Client: The target is a VOC domain-containing protein with this sequence: MIRRLQAVALDCSDPRRLAEFYAELLGGQVVADPEDPAWVEVHGFEGTPLAFQRVRDYRPPEWPGQQTPQQVHLDFEVDDIEAAEKRVLELGATVLERADQVRPEANWRVYADPAGHPFCLCLH

The starting minibinder is: SRARRARERAAVIAAWTTALIALAKQHPELSDEEKRRIIEERHPELEPLTDEEWAIVREWAEGFLERRELRLRWLRARGEEPEEARR

Co-folded model of the target and the binder:
């Protein structure tokens, strides 16, 4: 019997940098072993802990497309998409697509985190 | 404010967890209570924990170490263990 989703891990070149992005975004705390910088976690927010693993020769995903496909796509629910966008850009994300500005029924925007993983801000 | 105090306590818990991870790797033979005392002695800059907060610290550190160890075992089986993780 599966008990729970214990953690979600993302690959990157700089686990500490990526962990800091998500800790600030989610209101969590970085948990690390200073002698093992290749594995960093974020805890203390509402949800499943995130882990960040350094891999050699890391290649950021391309989005959209399948040449370097995404590993995962995280969706974050927000109450104010303009305020949330300002925050994620300050933290180091980049815009990939503002669907809500080009499609009448869309309520999301797509960004790349500092490691290039796509994620959405979804208006609640 | 209550929100500021909660963030301050969460930061204390995270700092203790980092200390416990390091100590548990170096001294797996010590009891949890011995490790708590050693951290208090070695890290006087860290605010003391309540017993409830210590339970959180133990949970976070245990999960961290177990997840990392499982991943390293997978990598060793494939001949891919990273150098900085070997002890």
């Amino acid at each position: 019997m599966i008990r729970r989703l214990q953690a979600v891990a993302l690959d990157c070149s700089d686990p500490r940098r990526l962990a800091e992005f998500y800790a600030e975004l989610l209101g969590g705390q970085v948990v690390a072993d200073p002698e093992d910088p290749a594995w960093v976690e974020v805890h203390g927010f509402e949800g499943t802990p995130l882990a960040f693993q350094r891999v050699r020769d890391y290649r950021p995903p391309e989005w959209p497309g399948q040449q370097t496909p995404q590993q995962v796509h995280l969706d974050f629910e927000v109450d104010d998409i303009e305020a949330a966008e300002k925050r994620v850009l300050e933290l180091g994300a980049t815009v990939l697509e503002r669907a809500d500005q080009v499609r009448p029924e869309a309520n999301w925007r797509v960004y790349a985190d500092p490691a290039g993983h796509p994620f959405c801000l979804c208006l609640h | 404010s209550r929100a500021r105090r909660a963030r301050e306590r969460a930061a204390v818990i995270a700092a203790w967890t980092t200390a416990l991870i390091a100590l548990a790797k170096q001294h797996p033979e010590l009891s949890d209570e011995e490790k708590r005392r050693i951290i208090e002695e070695r890290h006087p800059e860290l605010e003391p924990l309540t017993d409830e907060e210590w339970a959180i610290v133990r949970e976070w550190a245990e999960g961290f170490l177990e997840r990392r160890e499982l991943r390293l075992r997978w990598l060793r089986a494939r001949g891919e263990e990273p150098e900085e993780a070997r002890r």

How does it sit?

Consultant: Every structure and outcome here comes from computation, not measurement. Binder helices 1 and 3 lie across the target's strands and adjoining loops. From helix 1, Thr17 touches target Val31, and Lys25 pairs with Asp33. From helix 3, Trp60 and Phe64 cover Val31, while Arg67, Arg68 and Arg71 reach Glu41, Asp36 and Gln53 respectively. Glu84, in helix 4, pairs with target Arg54. This design is our first reference.

Client: What does R86A do?

Consultant: Predicted affinity is essentially unchanged, so the reference stays. Neither side chain holds a lasting target contact from this spot in helix 4.

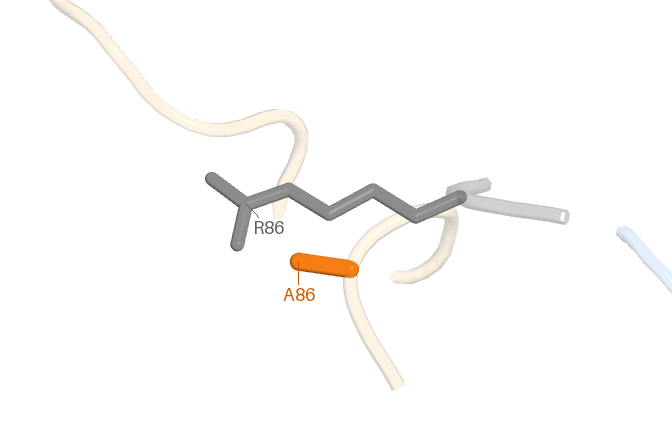
R86A, with the old binder overlaid on the new pose and no target residue near enough to draw; close-ups show old side chains gray, new ones orange and target residues blue. In every panel, a dashed line is a polar contact in that particular model; the text counts only contacts that most of the models share.

Client: And I21V?

Consultant: The mutant is level by the score and is not kept. Valine, one carbon smaller, still rests against target Asp33 from helix 1.

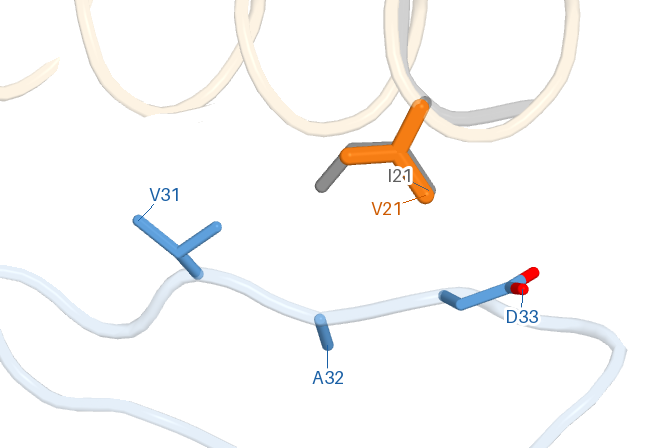
I21V beside target Val31, Ala32 and Asp33.

Client: What about A10S/I21P/A85Y?

Consultant: Predicted affinity decreases. Tyr85 gains a hydrogen bond to target Asp36, but Ser10 only grazes Gln29 and Pro21 lets go of Asp33. Proline may disturb helix 1, though the three effects cannot be separated.

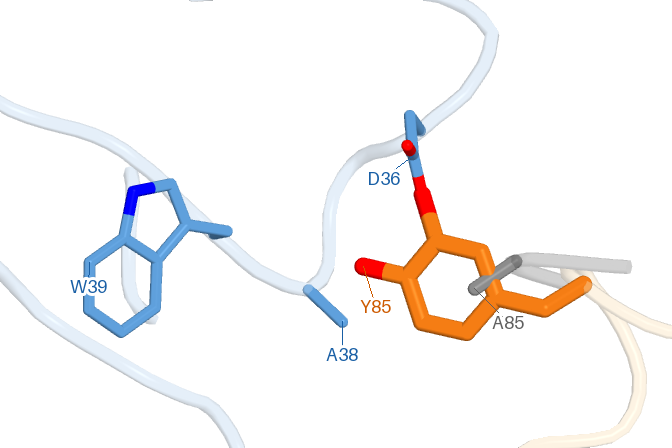
A85Y with target Asp36, Ala38 and Trp39.

Client: R67Q?

Consultant: This mutant is far less likely to bind, by the model. Glutamine still touches target Gln6 and reaches Trp39, but loses the Ala7 contact and the Glu41 salt bridge. New charge pairs elsewhere do not compensate, suggesting that this one matters particularly.

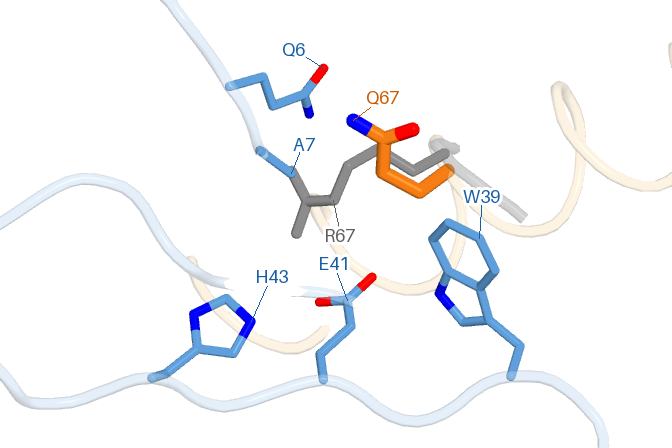
R67Q among target Gln6, Ala7, Trp39, Glu41 and His43.

Client: How does R71Y/A85L/R86A fare?

Consultant: Predicted affinity is higher, and it becomes the reference. Tyr71 keeps arginine's contacts with target Trp39 and Gln53, adds Ala38, and hydrogen-bonds to the Arg54 backbone instead of Gln53. Leu85 settles against target Arg54 and Arg56, bonding to Arg54 through its own backbone, while binder Glu84 loses its salt bridge there. Ala86 makes only glancing contact. The broader fit probably helps, but the credit belongs to the group.

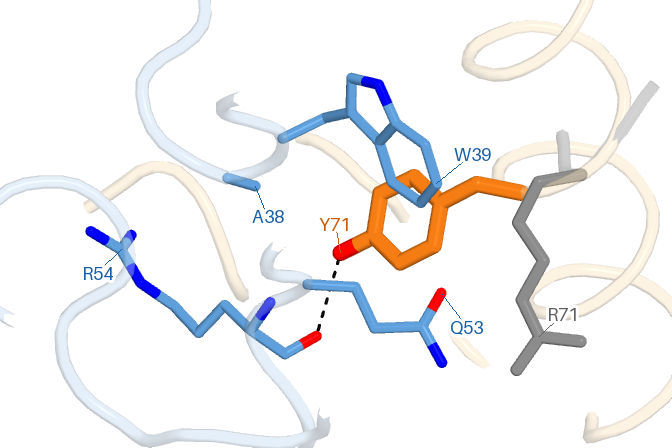
R71Y with target Ala38, Trp39, Gln53 and Arg54.

Client: What happens with G63P?

Consultant: It is inferior by the score. Gly63 brushes target Glu41, whereas proline brushes Gln6. Such faint contacts explain little; proline, lacking a backbone NH, may strain helix 3.

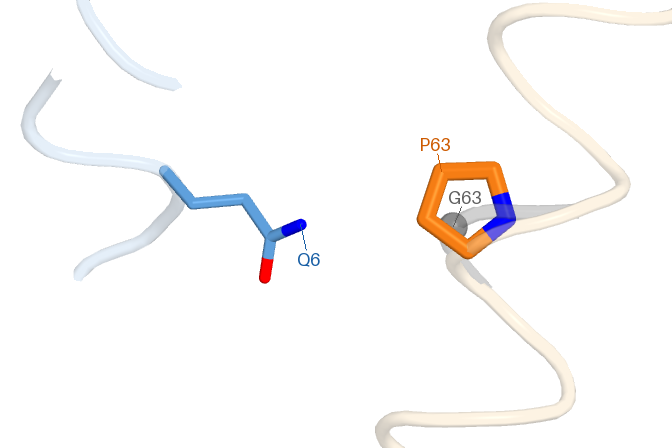
G63P near target Gln6.

Client: And R68N?

Consultant: Predicted affinity holds steady, and the reference stands. Asparagine replaces the salt bridge to target Asp36 with a hydrogen bond and still touches Trp39. A neutral polar partner seems sufficient here.

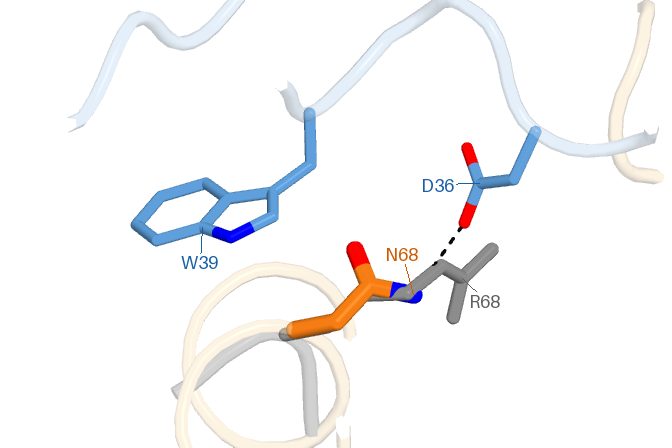
R68N beside target Asp36 and Trp39.

Client: T17F/K25R/R78F?

Consultant: Predicted affinity is much lower. In helix 1, Phe17 reaches target Val31 and His43, where threonine only skims Val31, and Arg25 adds a salt bridge to Glu35 while keeping Asp33. Position 78 stays off the target. These added contacts leave the drop unexplained.

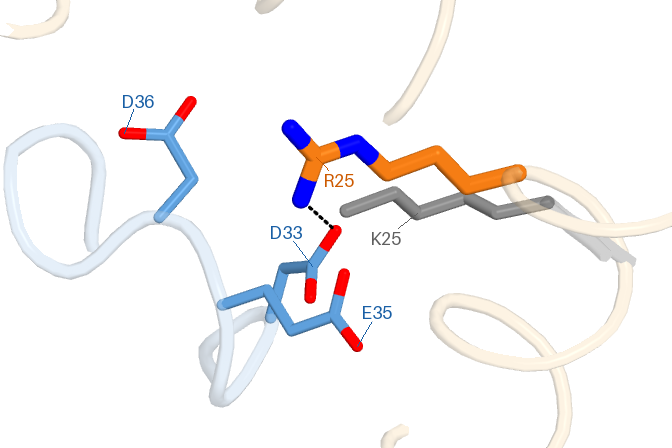
K25R with target Asp33, Glu35 and Asp36.

Client: What does T18N give?

Consultant: The mutant is more likely to bind, by the model, and takes over as the reference. In the previous one, Thr18 leans on target Pro34; asparagine instead hydrogen-bonds to the Ala32 backbone. Threonine makes that bond in the starting design, so asparagine may simply restore it.

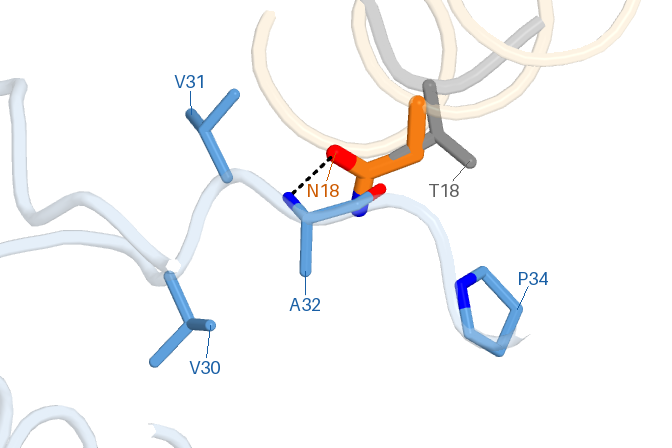
T18N near target Val30, Val31, Ala32 and Pro34.

Client: Then N18S/H43R/L85A?

Consultant: Predicted affinity decreases. Ser18 preserves the Ala32 bond, and binder position 43, in a loop, remains clear of the target. Ala85 leaves target Arg54, Val55 and Arg56 for Glu35 and Pro37, and binder Glu84 loses its pairing with Arg56. Losing leucine's bulk is a plausible cause, though it is not isolated.

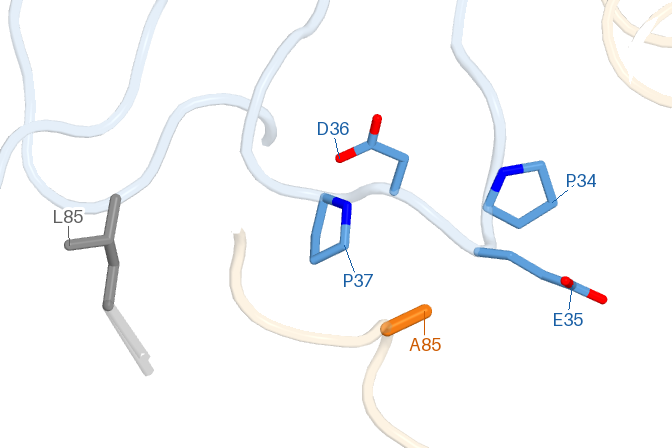
L85A with target Pro34, Glu35, Asp36 and Pro37, the old binder overlaid on the new pose.

Client: How about I21M/E59Q/Y71R?

Consultant: It is far inferior by the score. Met21 shifts from target Asp33 to Val31, and position 59 still only grazes Arg4. Arg71 bonds with Asp36 and Gln53 but gives up Ala38 and the Arg54 backbone. Binder Asn18 loses its hydrogen bond, and Glu80 and Glu84 release target Arg56. With damage this widespread, no single swap can be blamed.

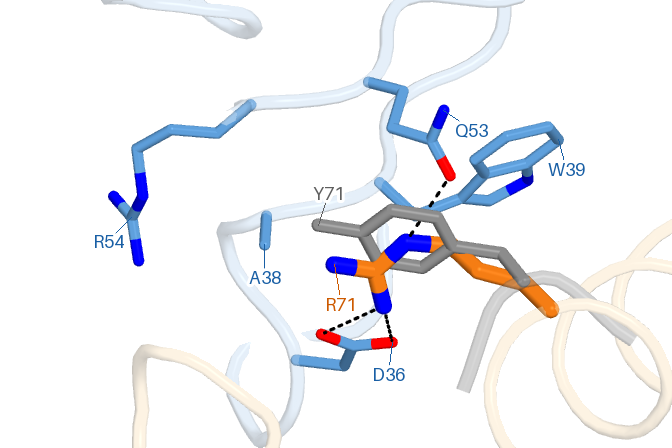
Y71R among target Asp36, Ala38, Trp39, Gln53 and Arg54.

Client: L72H?

Consultant: Predicted affinity increases, making this the new reference. Leu72, in helix 3, has no lasting target contact, whereas histidine hydrogen-bonds to Asp36. The binder's tail also adjusts: Leu85 leaves target Arg56, and its backbone and that of Arg87 bond to Arg54. A polar partner for the acidic loop likely helps, perhaps along with that adjustment.

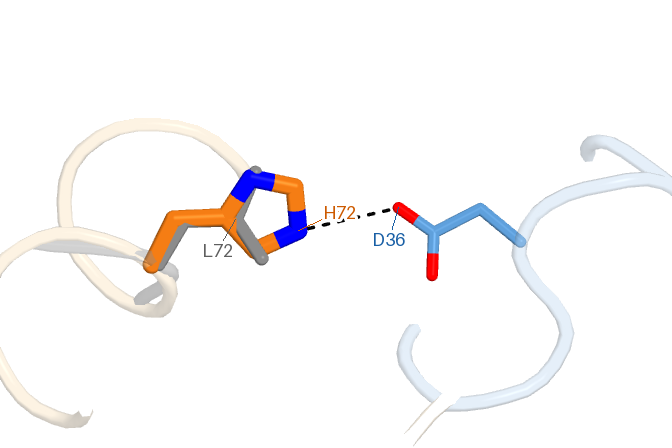
L72H beside target Asp36.

Client: What of N18S/R67Y/R68Y?

Consultant: The mutant is much less likely to bind, by the model. Its placement is too uncertain to assign contacts. In the reference, Asn18 bonds to target Ala32, Arg67 pairs with Glu41, and Arg68 with Asp33 and Asp36. Putting bulky neutral rings in place of both charges probably suits this acidic surface poorly.

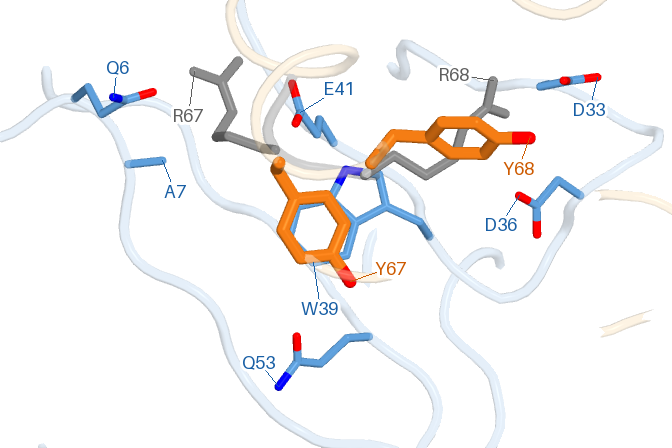
R67Y/R68Y overlaid on the reference pose, with target Gln6, Ala7, Asp33, Asp36, Trp39, Glu41 and Gln53.

Client: And D32N?

Consultant: The score shows no real difference, so the swap is left out. Binder position 32, in helix 2, engages the target with neither side chain.

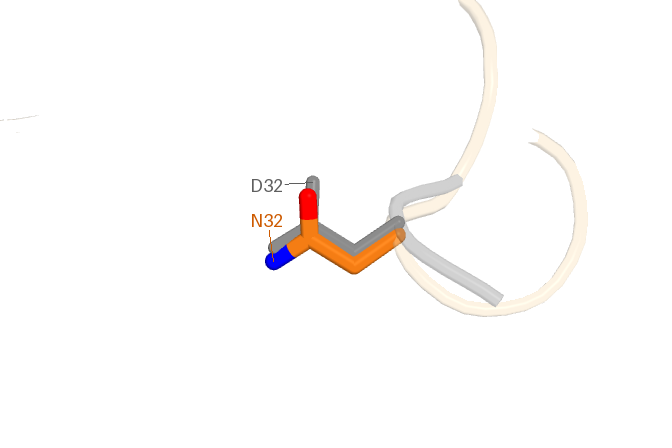
D32N, with no target residue near enough to draw.

Client: N18S by itself?

Consultant: Predicted affinity is about the same, and the reference keeps Asn18. Serine makes the same bond to the target's Ala32 backbone. This suggests that the companion swaps drive the losses in both earlier mutants carrying N18S.

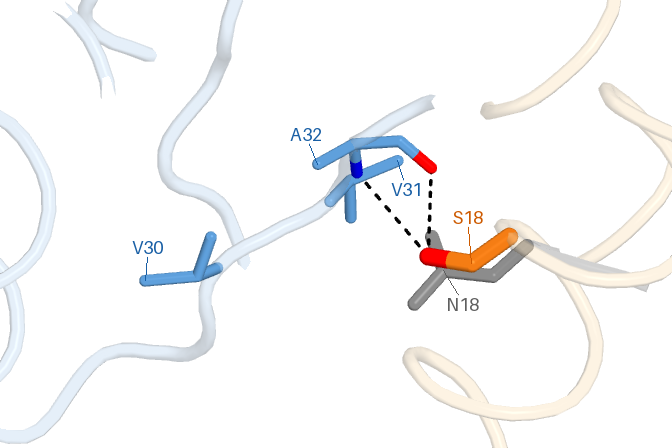
N18S near target Val30, Val31 and Ala32.

Client: What does K25R/E40R/Y71F do?

Consultant: Predicted affinity is lower. Arg25 keeps the salt bridge to target Asp33 but merely touches Glu35, and position 40 stays off the interface. Phe71 retains the ring contacts but has no hydroxyl for the Arg54 backbone. Binder Trp74 and Leu85 also leave target Val55, and Glu80 releases Arg56. The hydroxyl may anchor this region, although the other swaps cloud that reading.

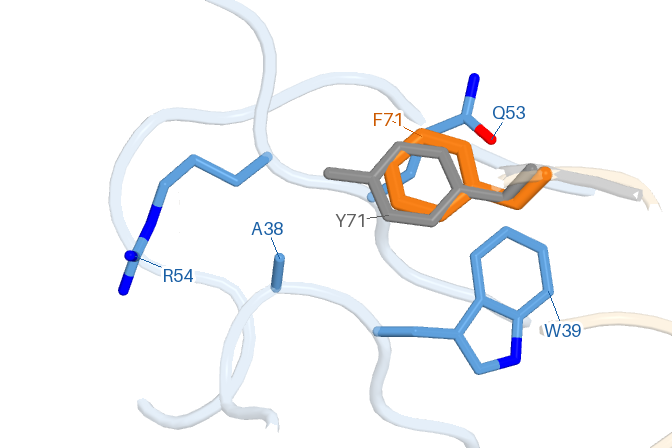
Y71F with target Ala38, Trp39, Gln53 and Arg54.

Client: And Y71Q?

Consultant: Predicted affinity decreases sharply. Glutamine touches target Trp39 and hydrogen-bonds to Gln53, but loses Ala38 and the Arg54 backbone bond, while binder Trp74 leaves Val55. This lone swap shows that tyrosine matters, probably through both ring and hydroxyl.

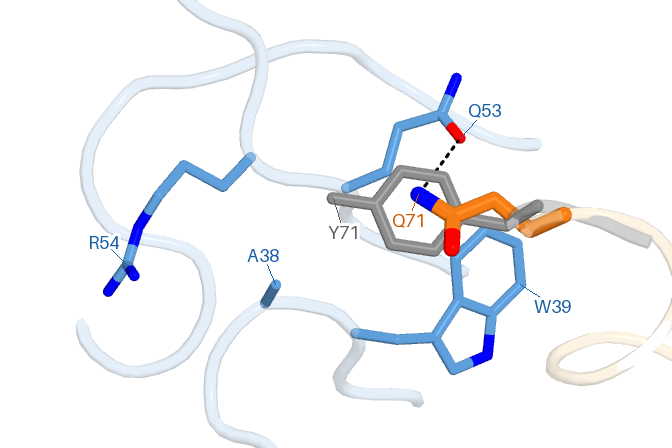
Y71Q with target Ala38, Trp39, Gln53 and Arg54.

Client: Which design comes out best?

Consultant: The one carrying T18N/R71Y/L72H/A85L/R86A. Its predicted affinity is far higher than the start's, and its interface is modelled with confidence. Its sequence is: SRARRARERAAVIAAWTNALIALAKQHPELSDEEKRRIIEERHPELEPLTDEEWAIVREWAEGFLERRELYHRWLRARGEEPEELAR

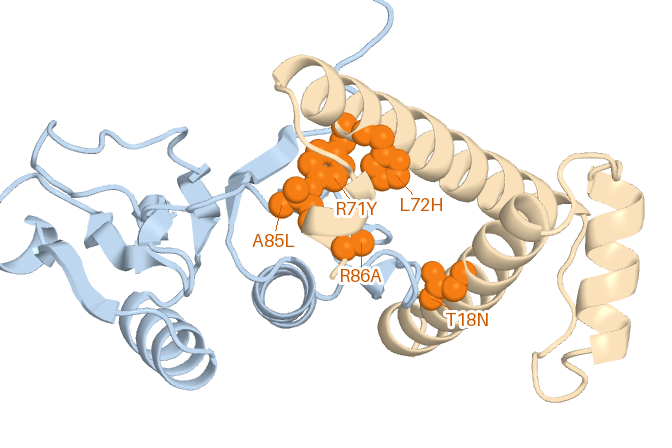
The final complex, with the target pale blue, the binder pale orange and side chains that differ from the start as orange spheres.

Client: So what does this target want from a binder?

Consultant: The predictions favor Arg67 against target Glu41, and Tyr71 lying over Ala38, Trp39 and Gln53 while bonding to the Arg54 backbone. They favor polar partners for target Asp36: histidine at 72, and arginine or asparagine at 68. At 18, asparagine or serine can bond to the target's Ala32 backbone, and isoleucine or valine serves at 21.

Leu85 near target Arg54 and Lys25 facing Asp33 and Glu35 look worth keeping, though both change only alongside other swaps. Binder Trp60 and Phe64 provide aromatic cover for target Val31 but are never varied. The predictions argue against removing the charge at 67, replacing Tyr71, or putting proline into the contacting helices, and extra contacts or salt bridges alone do not guarantee higher predicted affinity.